The target was large ribosomal subunit protein uL23 from Fusobacterium nucleatum subsp. nucleatum.

Target sequence: MNVYDIIKKPVVTEKTELLRKEYNKYTFEVHPKANKIEIKKAVEAIFNVKVEDVATINKKPITKRHGMRLYKTQAKKKAIVKLAKENTITYSKEV

Starting nanobody, numbered sequentially along the chain: DVQLQASGGGSVQAGGSLRLSCVASQNNSDFLAMGWYRQVPGSQRERVALIFYNLILYAGSVEGRFTISRDNAKNSIYLQMNNLKPEDSAVYYCRAVDYREYWGQGTQVTVSS

This is the structural model for those sequences.
């Protein structure tokens, strides 16, 4: 799998911000088929940081209704990535 | 294909400032990440600053002195380098990432004591 296709975008919520500030853990949406080893390599390749740990969260498709129509959500995968203490990422307010 | 054109390097005295610019070619795609790296002879290229969405990463040695910015309308990134030190002397390369990575040709920064 192409390393640059693995990490999709950052996930920023009140909970993920707490993890970042308290534990140096960063949450990303990742390719659904990516494993922990591939995710670690991708983060290290994109950001040039040392990754200490990776946890993954799978969000299975569920059936939902929109009016009279039924549909399935897409499978999604999140990764919580712990960086080495000396590596921190900050947020830009606006670009 | 994508071409990155870096400029703004030069020679300055310690404590001085420089502003680097990097412009992506007109056949650009939206980039996942863009940033600045530097290399001195005999060493590996190191990350100076990187933008990924709204996340920004600086090397510890430049934090507080360097500021990266991005102008999407001009497909450009910039590096404002303040309070320059002799150890900041290097060739500075811009990097852009989409489904692969792209590198500019580099621009020399020399800081004399």
């Amino acid at each position: 799998m192409n390393v640059y296709d693995i990490i999709k975008k950052p996930v920023v919520t009140e909970k993920t911000e707490l993890l970042r500030k308290e534990y140096n853990k960063y949450t990303f949406e990742v390719h659904p088929k990516a494993n922990k080893i591939e995710i670690k390599k991708a983060v290290e390749a994109i950001f040039n940081v040392k990754v200490e740990d990776v946890a993954t969260i799978n969000k299975k498709p569920i059936t939902k209704r929109h009016g009279m129509r039924l549909y399935k959500t897409q499978a999604k995968k999140k990764a919580i990535v712990k960086l080495a203490k000396e590596n921190t990422i900050t947020y830009s307010k606006e670009v | 294909d994508v071409q990155l054109q870096a400029s703004g390097g030069g020679s300055v005295q310690a404590g001085g400032s420089l502003r680097l610019s990097c412009v992506a070619s007109q056949n650009n795609s939206d980039f996942l990440a863009m940033g600045w790296y530097r290399q001195v002879p005999g060493s590996q290229r190191e990350r100076v600053a990187l933008i990924f969405y709204n996340l920004i990463l600086y090397a510890g040695s430049v934090e507080g002195r360097f500021t990266i910015s991005r102008d999407n309308a001009k497909n450009s990134i910039y590096l404002q380098m303040n309070n320059l030190k002799p150890e900041d002397s290097a060739v500075y390369y811009c990097r852009a990432v989409d489904y692969r990575e792209y590198w500019g040709q580099g621009t020399q920064v020399t800081v004399s004591s």

All structures and outcomes here are computational predictions, untested at the bench.

The first step made Val97Tyr and Asp98Leu in the binder's CDR3, where Val97 rested against target Tyr4 and Asp98 only grazed it. The pair was predicted to weaken binding severely. No reliable binding arrangement emerged, so contacts could not show why.

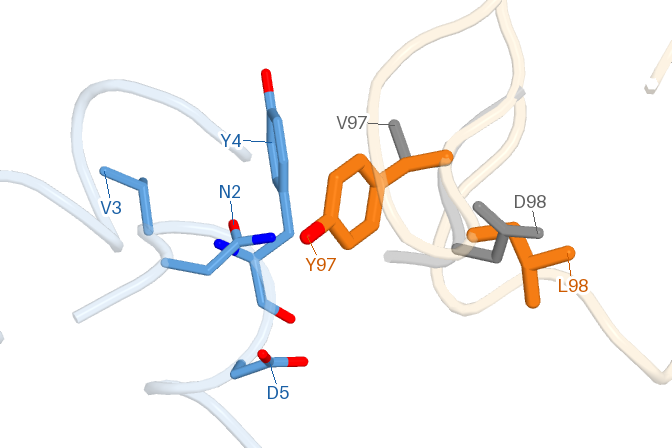
Val97Tyr and Asp98Leu on the parent's pose, with old side chains gray, new ones orange and target Asn2, Val3, Tyr4 and Asp5 blue. Only one of the repeated predictions is pictured each time, with dashes for its possible hydrogen bonds; a bond that most other predictions lack is treated as absent in the text.

Again from the starting design came Leu50Glu and Asn54Lys in CDR2. Leu50 touched target Phe47, while Asn54 shared a backbone hydrogen bond with target Ser92. This was predicted to be highly damaging, and the binder could not be placed with confidence. A charge beside the target's hydrophobic Phe47 was one plausible cause.

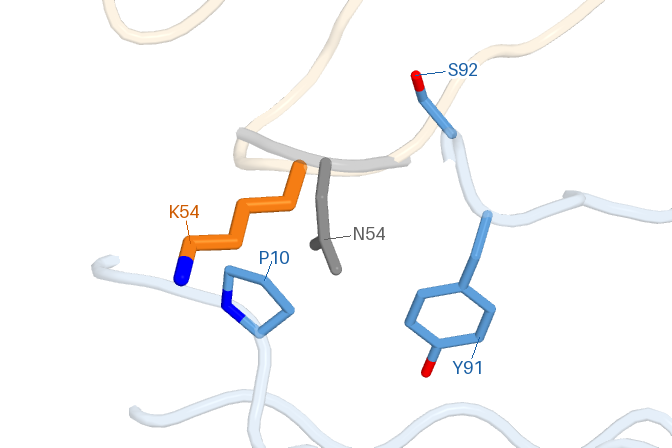
Asn54Lys on the parent's pose, near target Pro10, Tyr91 and Ser92.

Phe52Arg was then paired with Asn54Leu. Binder Phe52 nestled among target Lys9, Pro10, Phe28, Ile46 and Phe47, and Asn54 had its backbone bond to target Ser92. The mutations were predicted to diminish binding sharply. The pose was uncertain, but arginine probably suited this largely oily patch poorly.

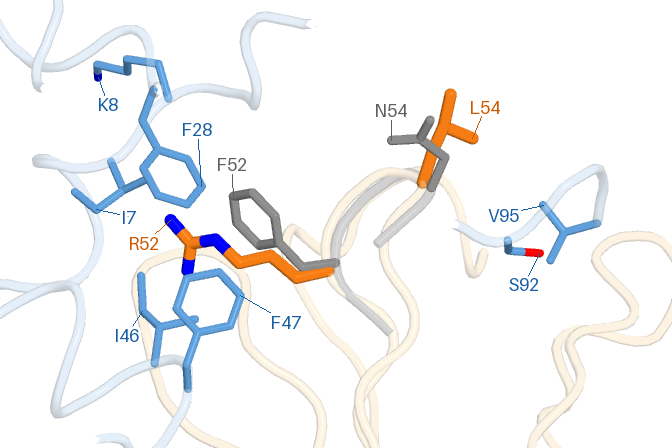
Phe52Arg and Asn54Leu on the parent's pose, with target Phe28, Ile46, Phe47 and Ser92.

Phe52Gln replaced the same ring, alongside Tyr99Leu at a residue whose backbone bonded to target Asn2. Binding was predicted to weaken greatly, with no dependable pose. Glutamine is neutral, suggesting that losing the ring could be costly even without adding a charge.

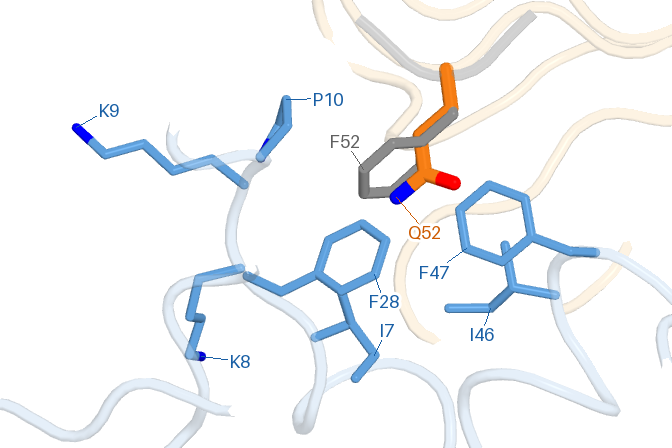
Phe52Gln on the parent's pose, among target Pro10, Phe28, Ile46 and Phe47.

The next step combined Phe52Leu with Leu55Ile. Like Phe52, binder Leu55 touched target Pro10 and Phe28, and it also reached target Ile89 and Tyr91. The combination was predicted to be very damaging and gave no trustworthy complex. Both positions stayed hydrophobic, so shape probably mattered too.

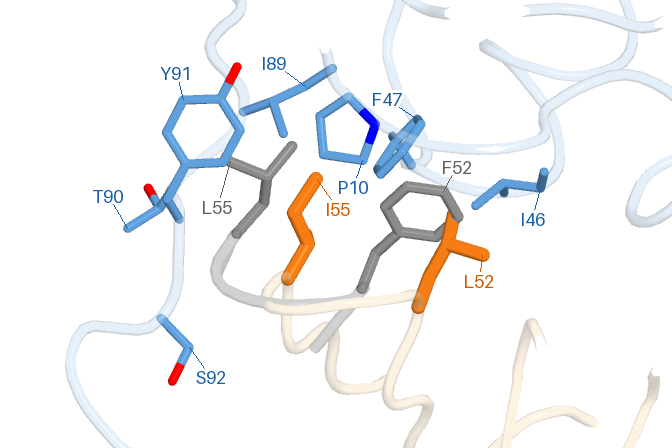
Phe52Leu and Leu55Ile near target Pro10, Phe47, Ile89 and Tyr91.

Leu57Val shortened a side chain lying against target Phe47 and Ile89, while Val97Phe enlarged one beside target Tyr4. Together they were predicted to diminish binding substantially. Both kept their partners, and new contacts formed elsewhere, but binder Tyr37 lost its hydrogen bond to target Asn48, Leu50 left target Phe47, and Phe52 left target Lys9. The size changes may have unsettled the surrounding fit.

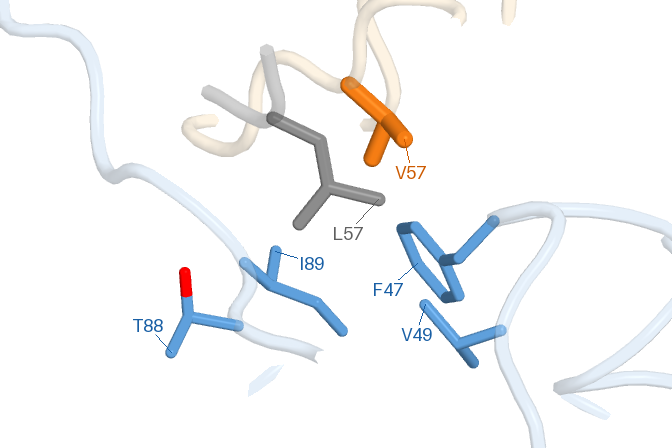
Leu57Val beside target Phe47, Val49, Thr88 and Ile89.

Phe52Ile revisited the hydrophobic patch, accompanied by Tyr53Trp. Binder Tyr53 lay on target Lys9 and Pro10 and hydrogen-bonded to the backbone of target Lys8. This step was predicted to weaken binding drastically. Without a credible pose, the loss of one ring and the enlargement of the other both remained suspects.

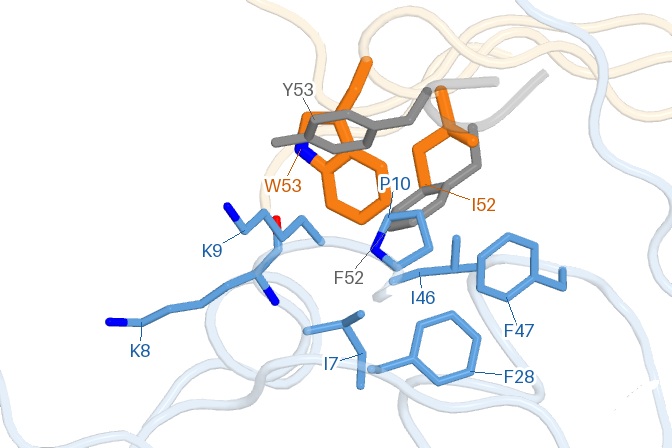
Phe52Ile and Tyr53Trp with target Lys8, Lys9, Pro10 and Phe28.

Phe52Tyr added a hydroxyl at that patch, while Leu32Val trimmed a CDR1 residue that brushed target Tyr4, Ile7, Lys8 and Ile46. The result was predicted to be severely damaging, leaving the starting design as the parent. The binder's placement was unresolved, though the hydroxyl may have been hard to bury.

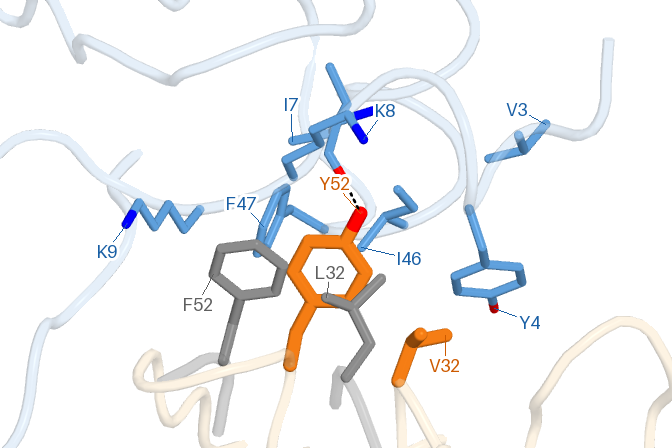
Phe52Tyr and Leu32Val near target Tyr4, Ile7, Lys8, Ile46 and Phe47.

Asn54Glu and Val97Ile changed the residues facing target Ser92 and Tyr4, respectively. They were predicted to boost binding, and this variant became the parent. Glu54 kept the backbone bond and also leaned on target Tyr91. Ile97 spanned target Tyr4 and Ile46, and binder Arg95 gained a hydrogen bond to Tyr4. Slightly longer side chains seemed to fill spare room, although neither could be credited alone.

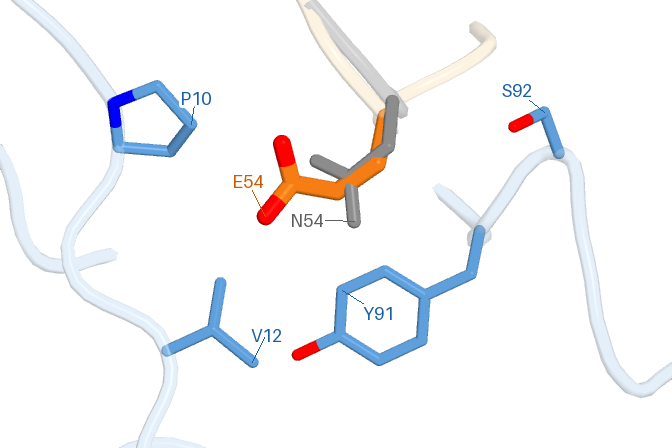
Asn54Glu beside target Pro10, Val12, Tyr91 and Ser92.

Leu50Phe and Arg95Lys followed. Binder Leu50 now touched target Ile46 and Phe47, while Arg95 hydrogen-bonded to target Tyr4 and the backbones of Ala45 and Ile46. Binding was predicted to diminish steeply, and no convincing pose remained. Lysine may have been unable to reproduce arginine's spread of hydrogen bonds, or phenylalanine may have crowded the interface.

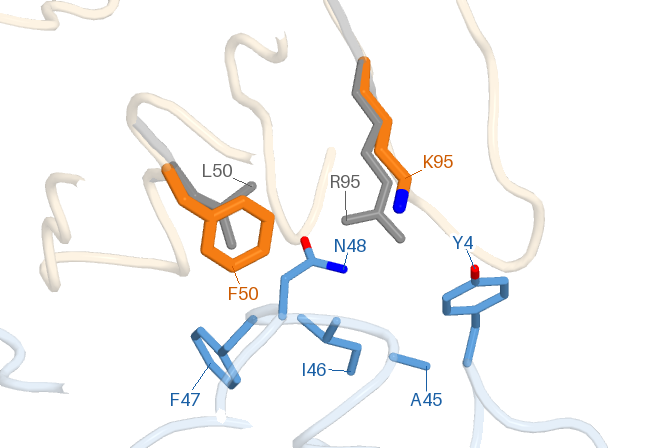
Leu50Phe and Arg95Lys on the parent's pose, with target Tyr4, Ala45, Ile46 and Phe47.

Leu55Tyr and Leu57Phe replaced the leucines that together covered target Pro10, Phe28, Phe47, Ile89 and Tyr91. This was predicted to weaken binding. The binder shifted, with Tyr55 meeting target Pro10, Val12 and Lys93, and Phe57 meeting target Pro10, Phe47, Ile89 and Tyr91. Positions 52 and 55 both lost target Phe28, suggesting that the rings were too bulky for the original fit.

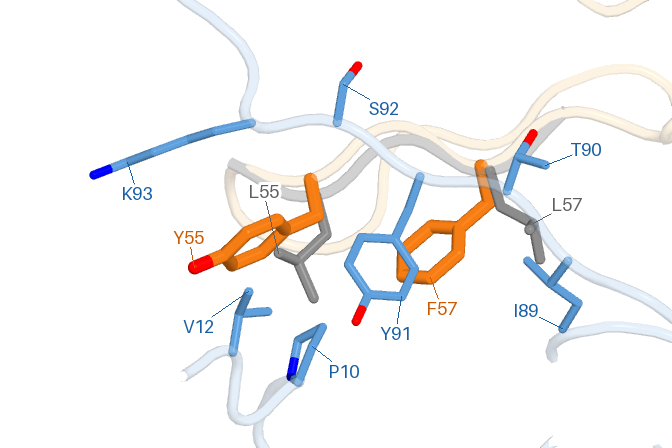
Leu55Tyr and Leu57Phe near target Pro10, Val12, Tyr91 and Lys93, with the parent laid onto the new pose.

Leu55Met altered the residue amid target Pro10, Phe28, Ile89 and Tyr91, and Tyr99Arg the one whose backbone bonded to target Asn2. The pair was predicted to be advantageous and was carried forward. Those contacts survived, while Met55 also reached target Tyr26 and Arg99 formed a salt bridge with target Asp5. Methionine's flexible reach and the complementary charge could each have helped.

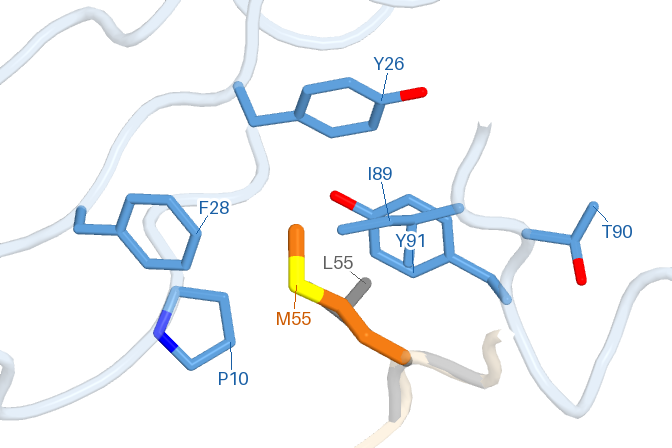
Leu55Met among target Pro10, Tyr26, Phe28, Ile89 and Tyr91.

On this parent, Tyr53Phe changed the residue bonded to target Lys8, and Leu57Arg the one against target Phe47 and Ile89. They were predicted to be strongly damaging. Phe53 stayed on target Lys9 and Pro10 but, lacking a hydroxyl, lost the bond. Arg57 touched target Phe47 and Val49 and bonded to the target backbone at Phe47, Asn48 and Thr88, yet binder Tyr37 and Arg47 lost their hold on Asn48. The new hydrogen bonds may have displaced more useful ones.

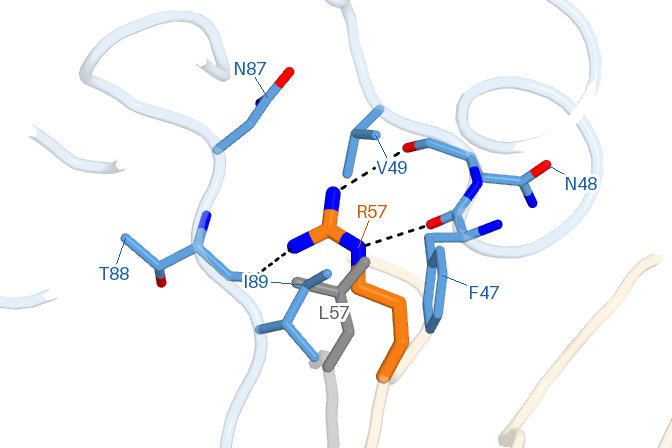
Leu57Arg with target Phe47, Asn48, Val49 and Thr88.

Glu54Pro came with the reversal Arg99Tyr. Glu54 had contacted target Tyr91 and Ser92, and Arg99 target Asn2 and Asp5. The step was predicted to diminish binding. Pro54 kept its partners and added target Pro10 and Val12, but binder Tyr53 lost its contacts with target Lys8 through Pro10. Tyr99 kept the backbone bond without the salt bridge. Either loss could have outweighed the extra packing.

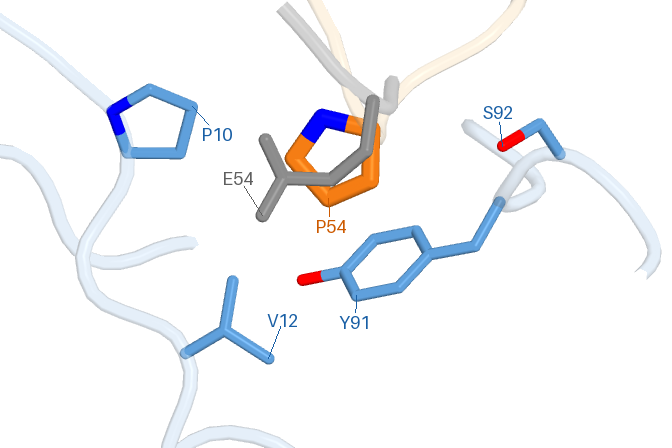
Glu54Pro beside target Pro10, Val12, Tyr91 and Ser92.

Glu54Gly removed the side chain resting on target Tyr91, while Arg99Tyr again replaced the partner of target Asp5. Binding was predicted to weaken here too. Both backbone bonds persisted, but the Tyr91 contact and salt bridge vanished, and binder Met55 no longer reached target Tyr26. The salt bridge was a likely common factor with the previous step, though it was never isolated.

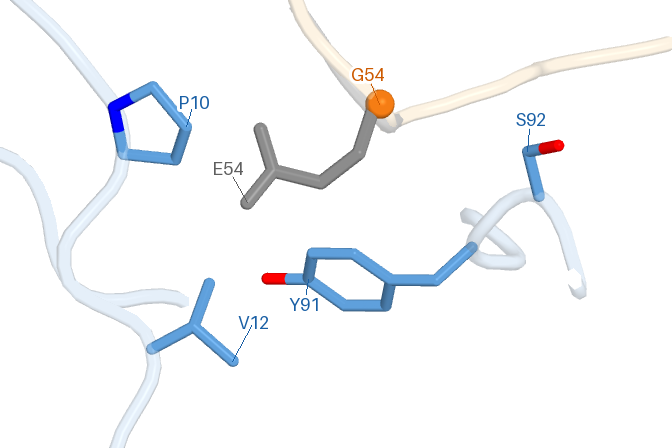
Glu54Gly near target Pro10, Val12, Tyr91 and Ser92.

Phe31Leu changed a CDR1 residue with no consistent target contact, and Leu57Ile reshaped the side chain on target Phe47 and Ile89. These mutations were predicted to strengthen binding and were kept. Ile57 lay against target Thr88 and Ile89, while binder Phe52 regained contact with target Ile46. Isoleucine's branching may have helped CDR2 settle, although an indirect effect of Leu31 was also possible.

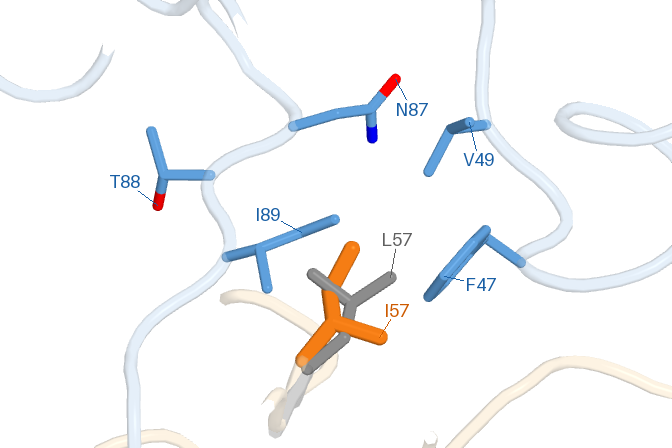
Leu57Ile beside target Phe47, Val49, Thr88 and Ile89.

That variant was the best overall. Together, Phe31Leu, Asn54Glu, Leu55Met, Leu57Ile, Val97Ile and Tyr99Arg were predicted to boost binding greatly over the start, with a confidently modelled interface.

Final sequence: DVQLQASGGGSVQAGGSLRLSCVASQNNSDLLAMGWYRQVPGSQRERVALIFYEMIIYAGSVEGRFTISRDNAKNSIYLQMNNLKPEDSAVYYCRAIDRREYWGQGTQVTVSS

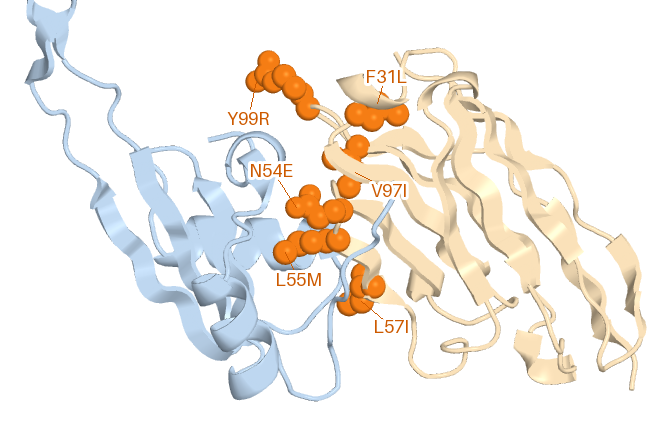
The final complex, with the target pale blue, the binder pale orange and mutated side chains as orange spheres.

The predictions favored a binder whose CDR2 covered the target's hydrophobic patch around Pro10, Phe28, Phe47 and Ile89, using Phe52 flanked by nonaromatic Leu50, Met55 and Ile57. Hydrogen bonds framed that core: the backbones of binder Glu54 and Ile56 paired with target Ser92 and Thr90, binder Tyr53 reached target Lys8, and framework Tyr37 and Arg47 held target Asn48. In CDR3, the favored arrangement put Arg95 against the target backbone at Ala45 and Ile46, Ile97 and Glu101 on target Tyr4, and a positive charge at 99 opposite target Asp5.

Because mutations always came in pairs, individual preferences remained inferences. Still, the predictions argued against replacing binder Phe52, Tyr53 or Arg95, placing rings at 50, 55, 57 or 97, and introducing charges at 50 or 57.